Q: What is the target?

A: It is the catalytic subunit of molybdopterin synthase from Perkinsus, or possibly one domain of it.

Q: The target sequence is: MDASSIHISLTHSPLDASAAVEFVTTASGGRAGGVSSFVGVTRRDEGSWKGERVEYLVYEAHESMAEKKMLEIVTTLAAPARHPVLAVYASHRLGRVNVGEASIIITAASVHRRAAIDFVSEAIDLLKAEVPVWKKEVYVSEEGEPSSGLWKENAEWRPDRLGTRTKP
The starting design, a 79-residue minibinder, is: SMNRHERNLEHGLRRVKQQLPDPDDTADGLEFLKMKYRELKDAVAGVEDPEAKAELQALVAEAKANIKEAEVEVARRAQ

This is the structural model for those sequences.
């Protein structure tokens, strides 16, 4: 599988599962009979702490370091003897991810469905275990009151101060 | 046992402990890891439960050791 059949990205933009399916289908040149996708979505009940619920998540990463690890995992898993997939799309969102929004998309295409399904299943486990992405949980009171004793992300978090690519 | 906040700190520290910057990404990746380490160390200082705090402080020490190892590796490759 060559580099033109692999998409790896970290982005502050909302993820698009339809674009992922379109990419792997097109890159497969009409050879794909199966496409499998995992979409990781922020849940309303993601967690609670001291009577507060998660309102949103914030993901942070050094973009180049995370992209390289994602590519390493994808290329290792896509070896023909391991998972004979035709194309792969993997993207992780950075910054604020609200309840109901996707934080990660992993999509693969293969001639028959099994390889794509098995690839995606193993890939999400390895990506969560090994890709250097940090998650912060931002809470709100279940009664709607502001949290005063809860560790939470605040407005002073500024990814552009950490050498991100948002600098002009 | 740890509450959710304490488990999130544990997870973040384990990520720092297990990362070495890619040699081609040199000092920039290392500085990012140092910033994450400092954020997590400071958050651990505010943990109230003594048992959880002691466990997290051990992970802070391990993450610091990984940062030092990464510094040595980056310096070696700059030769």
């Amino acid at each position: 599988m060559d580099a033109s059949s692999i998409h790896i990205s970290l982005t502050h933009s909302p993820l698009d599962a339809s674009a992922a399916v379109e990419f792997v289908t097109t890159a497969s040149g009409g050879r794909a009979g199966g496409v499998s996708s995992f979409v990781g979505v922020t849940r309303r009940d993601e967690g609670s702490w001291k009577g507060e619920r998660v309102e949103y998540l914030v993901y942070e990463a050094h973009e180049s370091m995370a992209e390289k690890k994602m590519l390493e995992i994808v290329t290792t898993l896509a070896a023909p003897a391991r998972h004979p997939v035709l194309a792969v799309y993997a993207s992780h969102r950075l910054g604020r991810v609200n309840v109901g929004e996707a934080s990660i998309i992993i999509t693969a295409a293969s001639v028959h469905r099994r390889a794509a399904i098995d690839f995606v299943s193993e890939a999400i486990d390895l990506l969560k275990a090994e890709v250097p992405v940090w998650k912060k949980e931002v809470y709100v009171s279940e009664e709607g009151e502001p949290s005063s004793g809860l560790w939470k992300e605040n407005a002073e978090w500024r990814p552009d101060r950490l050498g991100t690519r948002t600098k002009p | 046992s740890m509450n959710r906040h304490e488990r999130n700190l544990e997870h973040g520290l384990r990520r720092v402990k297990q990362q070495l910057p890619d040699p081609d990404d040199t000092a920039d990746g290392l500085e990012f890891l140092k910033m994450k380490y400092r954020e997590l160390k400071d958050a651990v200082a505010g943990v109230e439960d003594p048992e959880a705090k002691a466990e997290l402080q051990a992970l802070v020490a391990e993450a610091k050791a990984n940062i030092k190892e990464a510094e040595v590796e980056v310096a070696r490759r700059a030769q």
Where do they meet?

A: The binder's first two helices lie around target Trp134 and nearby Pro132, Met65 and His62. The target's charged Glu60, Lys68 and Glu137 flank this patch. All structures and outcomes here come from prediction rather than measurement.

Q: The first trial changes binder arginine 15 to glutamate, phenylalanine 32 to arginine and glutamate 48 to methionine. What happens?

A: The combination is predicted to be strongly deleterious, with no reliable placement on the target. Binder Arg15 and Phe32 normally rest against target Trp134, so new charges there may be unwelcome, though no edit is isolated.

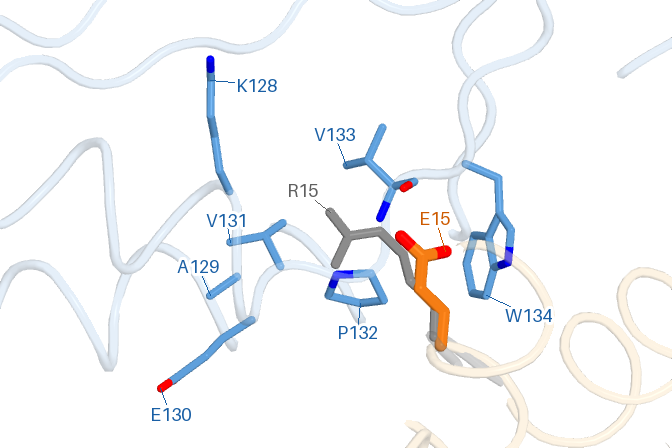
Arginine 15 to glutamate is overlaid on the earlier pose near target Pro132 and Trp134, with the old side chain gray, the new orange and target residues blue. Here and below, any dashes link polar atoms that lie close in one sampled model; the description keeps to bonds found in a majority of the models.

Q: What about asparagine 3 to isoleucine, arginine 4 to leucine and lysine 36 to tyrosine?

A: These are predicted to be strongly deleterious too, and no convincing complex forms. Two salt bridges are given up, which may explain it: binder Arg4 with target Glu137, and binder Lys36 with target Glu60.

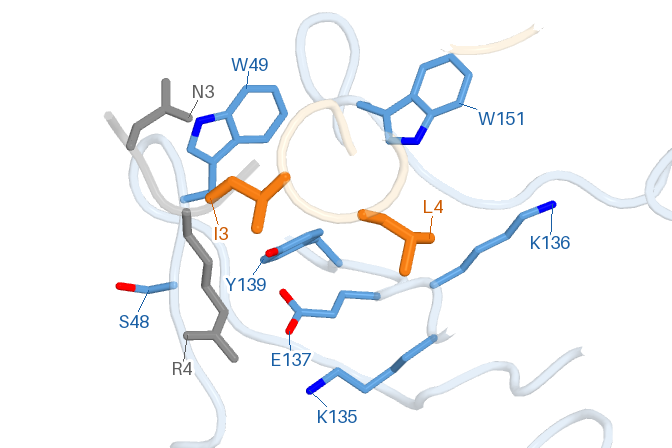
Arginine 4 to leucine and asparagine 3 to isoleucine are overlaid on the earlier pose near target Trp49 and Glu137.

Q: And arginine 4 to isoleucine, arginine 15 to threonine, aspartate 25 to glutamate and leucine 33 to methionine?

A: Together they are predicted to be deleterious. Binder Thr15 touches target Pro132 and Trp134 but lacks arginine's hydrogen bonds to the target backbone. The binder shifts, and positions 4 and 25 lose their salt bridges to target Glu137 and Lys68.

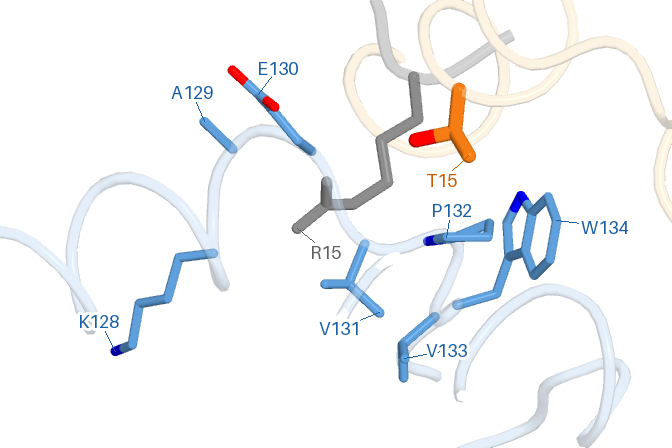
Arginine 15 to threonine is shown beside target Pro132 and Trp134.

Q: How about asparagine 8 to glutamine, glycine 12 to aspartate and valine 74 to isoleucine?

A: This trial is predicted to be deleterious. The pose moves, and binder position 8 loses its hydrogen bond to target Glu137. Binder Gly12's backbone hydrogen bond to target Trp134 gives way to aspartate pressed against that residue, probably a poor place for a charge. Position 74 makes no lasting contact.

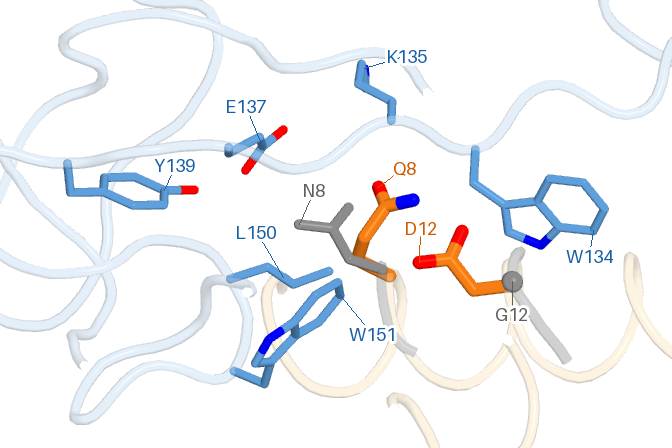
Asparagine 8 to glutamine and glycine 12 to aspartate appear near target Trp134 and Glu137.

Q: What of proline 21 to phenylalanine, phenylalanine 32 to arginine and lysine 36 to arginine?

A: The set is predicted to be highly deleterious, leaving no dependable pose. One possible cause is losing binder Phe32's aromatic packing against target Ala61, His62 and Trp134.

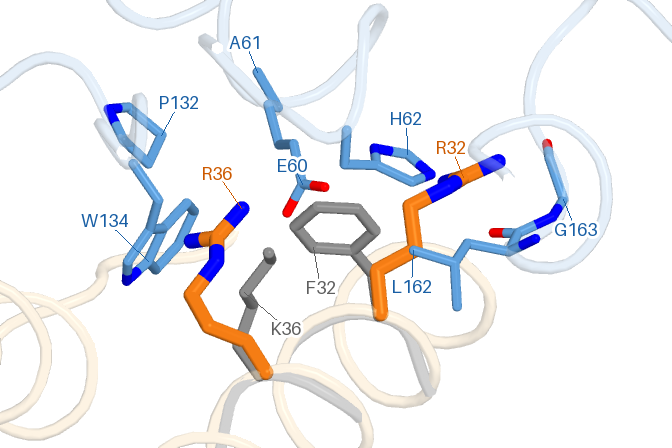
Phenylalanine 32 to arginine and lysine 36 to arginine are overlaid on the earlier pose near target Glu60, His62 and Trp134.

Q: And asparagine 3 to methionine, aspartate 28 to glutamine and lysine 36 to tryptophan?

A: Again the result is predicted to be strongly deleterious, with the binder's placement uncertain. Tryptophan cannot replace the salt bridge to target Glu60, and binder Asp28's hydrogen bond to target His62 may also suffer.

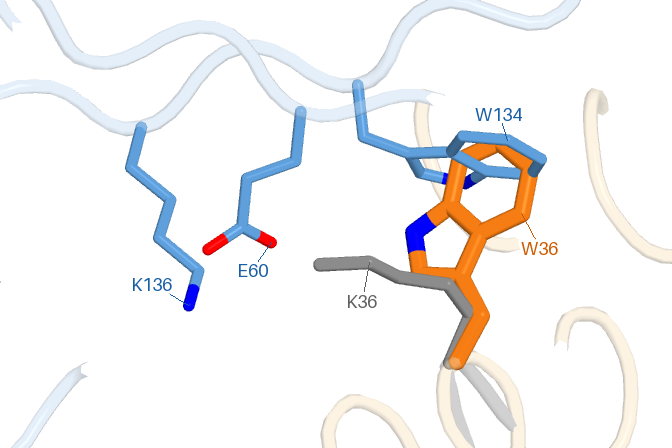
Lysine 36 to tryptophan is overlaid on the earlier pose near target Glu60, Trp134 and Lys136.

Q: What does arginine 15 to leucine do?

A: It is predicted to be beneficial, giving the best design so far. Arginine's hydrogen bonds to the target backbone disappear, but leucine nestles against target Glu130, Pro132 and Trp134. A compact hydrophobic side chain seems to suit those proline and tryptophan rings. Elsewhere, binder Asn8 gains hydrogen bonds to the backbone of target Lys135 and Lys152, while binder Arg4 loses its bridge to target Glu137.

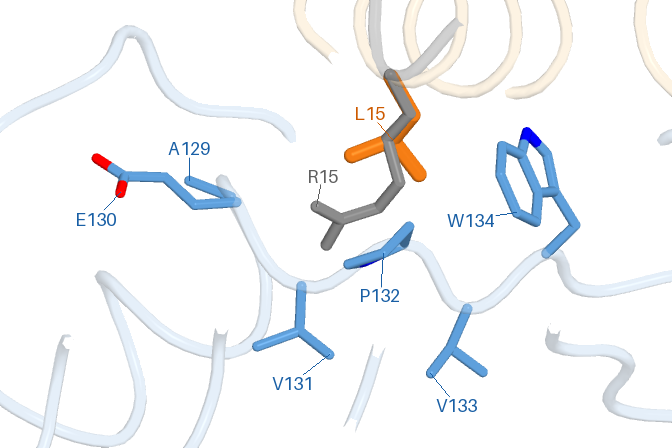
Arginine 15 to leucine appears near target Pro132 and Trp134, with the old binder overlaid on the new pose.

Q: From there, what about leucine 15 to phenylalanine, aspartate 22 to glutamate and lysine 36 to methionine?

A: This is predicted to be severely deleterious, and no trustworthy pose emerges. Phenylalanine may crowd leucine's spot, and methionine lacks the charge to pair with target Glu60.

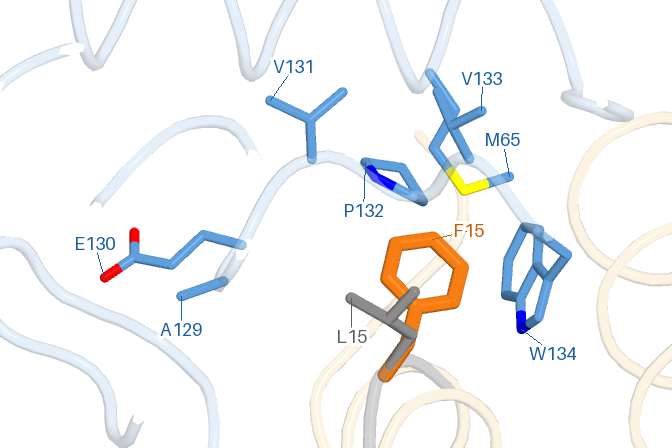
Leucine 15 to phenylalanine is overlaid on the earlier pose near target Pro132 and Trp134.

Q: And arginine 4 to aspartate, glutamine 18 to histidine and phenylalanine 32 to tyrosine?

A: These are predicted to be beneficial, and all three carry forward. Binder Asp4 rests on target Gly47, giving up arginine's salt bridge to target Asp45 but also its possibly repulsive approach to target Arg43. Binder Tyr32 adds a hydrogen bond to target Ala61's backbone, while binder His18 makes no stable contact. The pose shifts, and binder His5 gains a hydrogen bond to target Glu137. No single edit can take the credit.

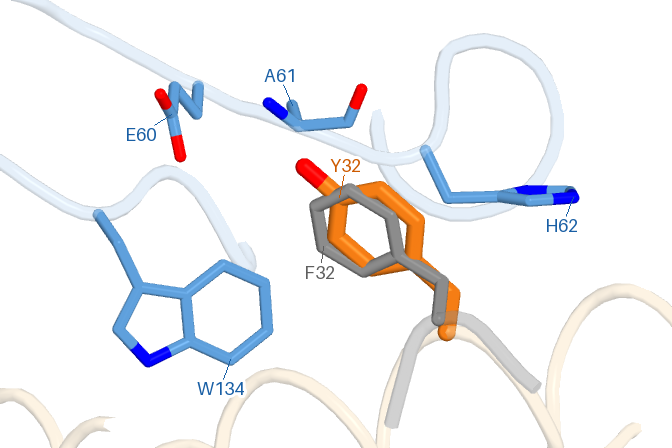
Phenylalanine 32 to tyrosine is shown beside target Ala61, His62 and Trp134.

Q: What follows from leucine 9 to phenylalanine, leucine 15 to tryptophan, aspartate 25 to tyrosine and glutamate 48 to tryptophan?

A: They are predicted to be strongly deleterious, with no credible docking. Large rings may not fit where binder Leu9 meets target Trp151 or binder Leu15 meets target Pro132. Binder Glu48's salt bridge to target Lys50 is also forfeited.

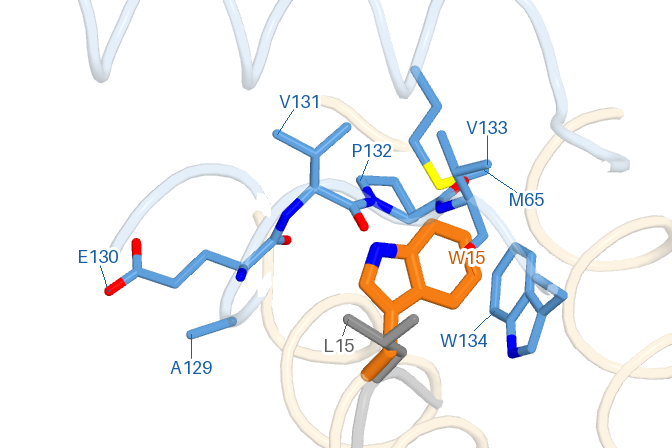
Leucine 15 to tryptophan is overlaid on the earlier pose near target Pro132 and Trp134.

Q: How about leucine 15 to tyrosine, aspartate 25 to glutamate, leucine 33 to lysine and glutamate 48 to proline?

A: This group is predicted to be highly deleterious. Binder Tyr15 adds contacts with target Val131 and Trp157, but the pose moves. Position 33 loses its packing against target Trp134, position 25 its hydrogen bond to target Ser64, and position 48 its bridge to target Lys50. Those losses may outweigh the gain.

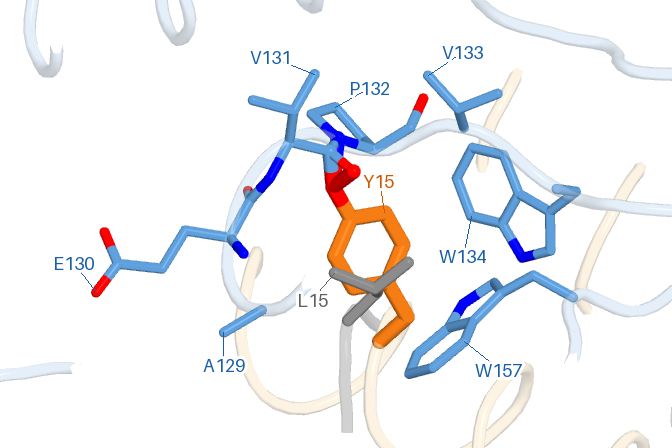
Leucine 15 to tyrosine appears among target Val131, Pro132, Trp134 and Trp157.

Q: And tyrosine 32 to phenylalanine, lysine 36 to alanine and glycine 46 to histidine?

A: The trial is predicted to be strongly deleterious. The binder shifts, losing the hydrogen bond to target Ala61 and the salt bridge to target Glu60, although binder Ala36 still touches target Trp134. Position 46 has no lasting contact before or after.

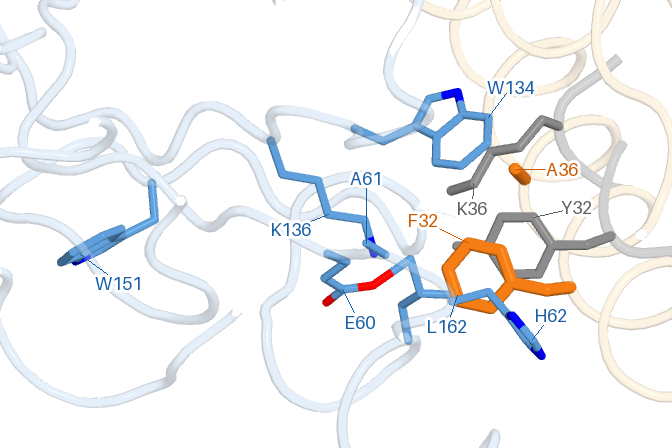
Tyrosine 32 to phenylalanine and lysine 36 to alanine appear near target Glu60, Ala61 and Trp134.

Q: What about tyrosine 32 to phenylalanine alone?

A: It is predicted to be neutral, so the best design so far keeps tyrosine. Either ring lies against target Ala61, His62 and Trp134, and the hydroxyl's hydrogen bond appears dispensable. The preceding loss therefore points to the other two edits, most plausibly the removal of binder Lys36.

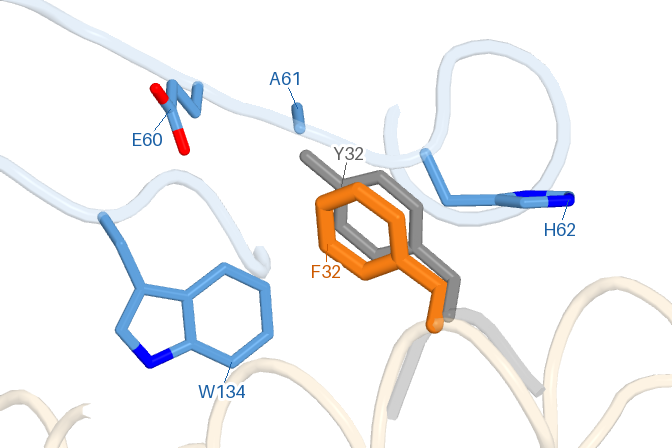
Tyrosine 32 to phenylalanine is shown beside target Ala61, His62 and Trp134.

Q: And histidine 18 to glutamine, aspartate 22 to glutamate, aspartate 25 to leucine and tyrosine 32 to phenylalanine?

A: Together these are predicted to be beneficial, and all are kept. Binder Gln18 now hydrogen-bonds to target Glu130's backbone, as binder Gln19 ceases to. Binder Glu22 preserves the salt bridge to target Lys68, which binder Asp24 also comes to touch. Binder Leu25 gives up the bond to target Ser64 and only grazes target Met65. The new contacts may explain the gain, but their shares are unresolved.

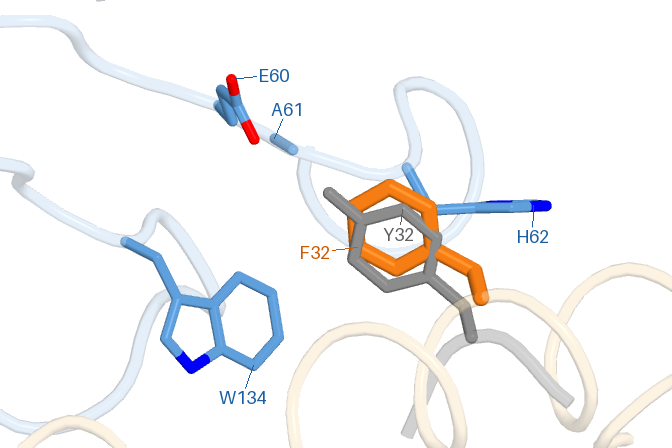
Tyrosine 32 to phenylalanine appears with target Glu60, Ala61, His62 and Trp134.

Q: What does glycine 12 to valine do?

A: That edit is predicted to be strongly deleterious. Valine keeps the backbone hydrogen bond to target Trp134 and adds packing there, while binder Gln18 loses its bond to target Glu130. The contacts hardly explain so large a drop, though a side chain here may hinder the helix's close approach.

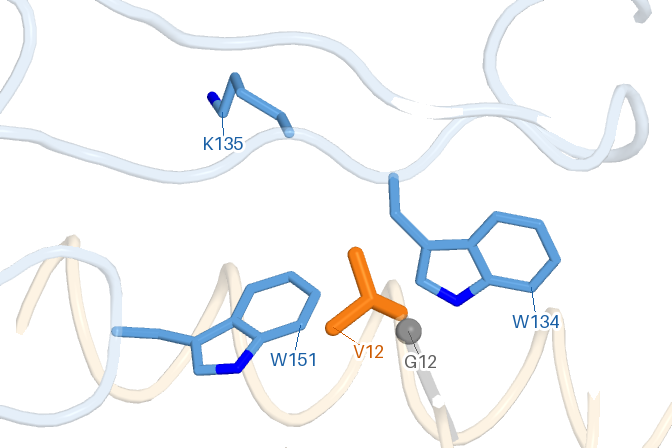
Glycine 12 to valine is shown near target Trp134, Lys135 and Trp151.

Q: Which design is best overall?

A: It differs from the start by arginine 4 to aspartate, arginine 15 to leucine, aspartate 22 to glutamate and aspartate 25 to leucine. It ranks far above the start, with a confidently predicted interface.
Its sequence is: SMNDHERNLEHGLRLVKQQLPEPDLTADGLEFLKMKYRELKDAVAGVEDPEAKAELQALVAEAKANIKEAEVEVARRAQ

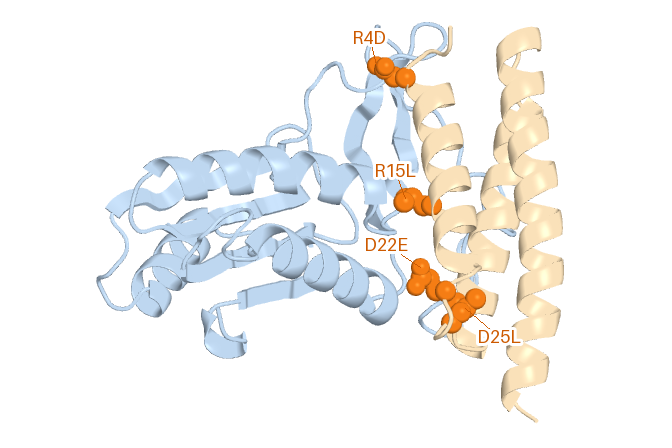
The whole final complex shows the target in pale blue, the binder in pale orange and side chains that differ from the start as orange spheres.

Q: What does this target want from a binder?

A: The predictions favor nonpolar packing around target Trp134 and Pro132, supplied by binder Leu15, Val16, Leu33 and either phenylalanine or tyrosine at 32, with glycine kept at 12. Around that core, they favor binder Lys36 facing target Glu60, an acidic residue at 22 facing target Lys68, and binder Asn8 and Gln18 hydrogen-bonding to the target backbone.

They disfavor valine or aspartate at 12, aromatic residues or glutamate at 15, positive charge at 32 or 33, and replacing binder Lys36. Only leucine at 15, valine at 12 and the ring swap at 32 are examined alone; the other preferences are inferred from contacts and combined edits.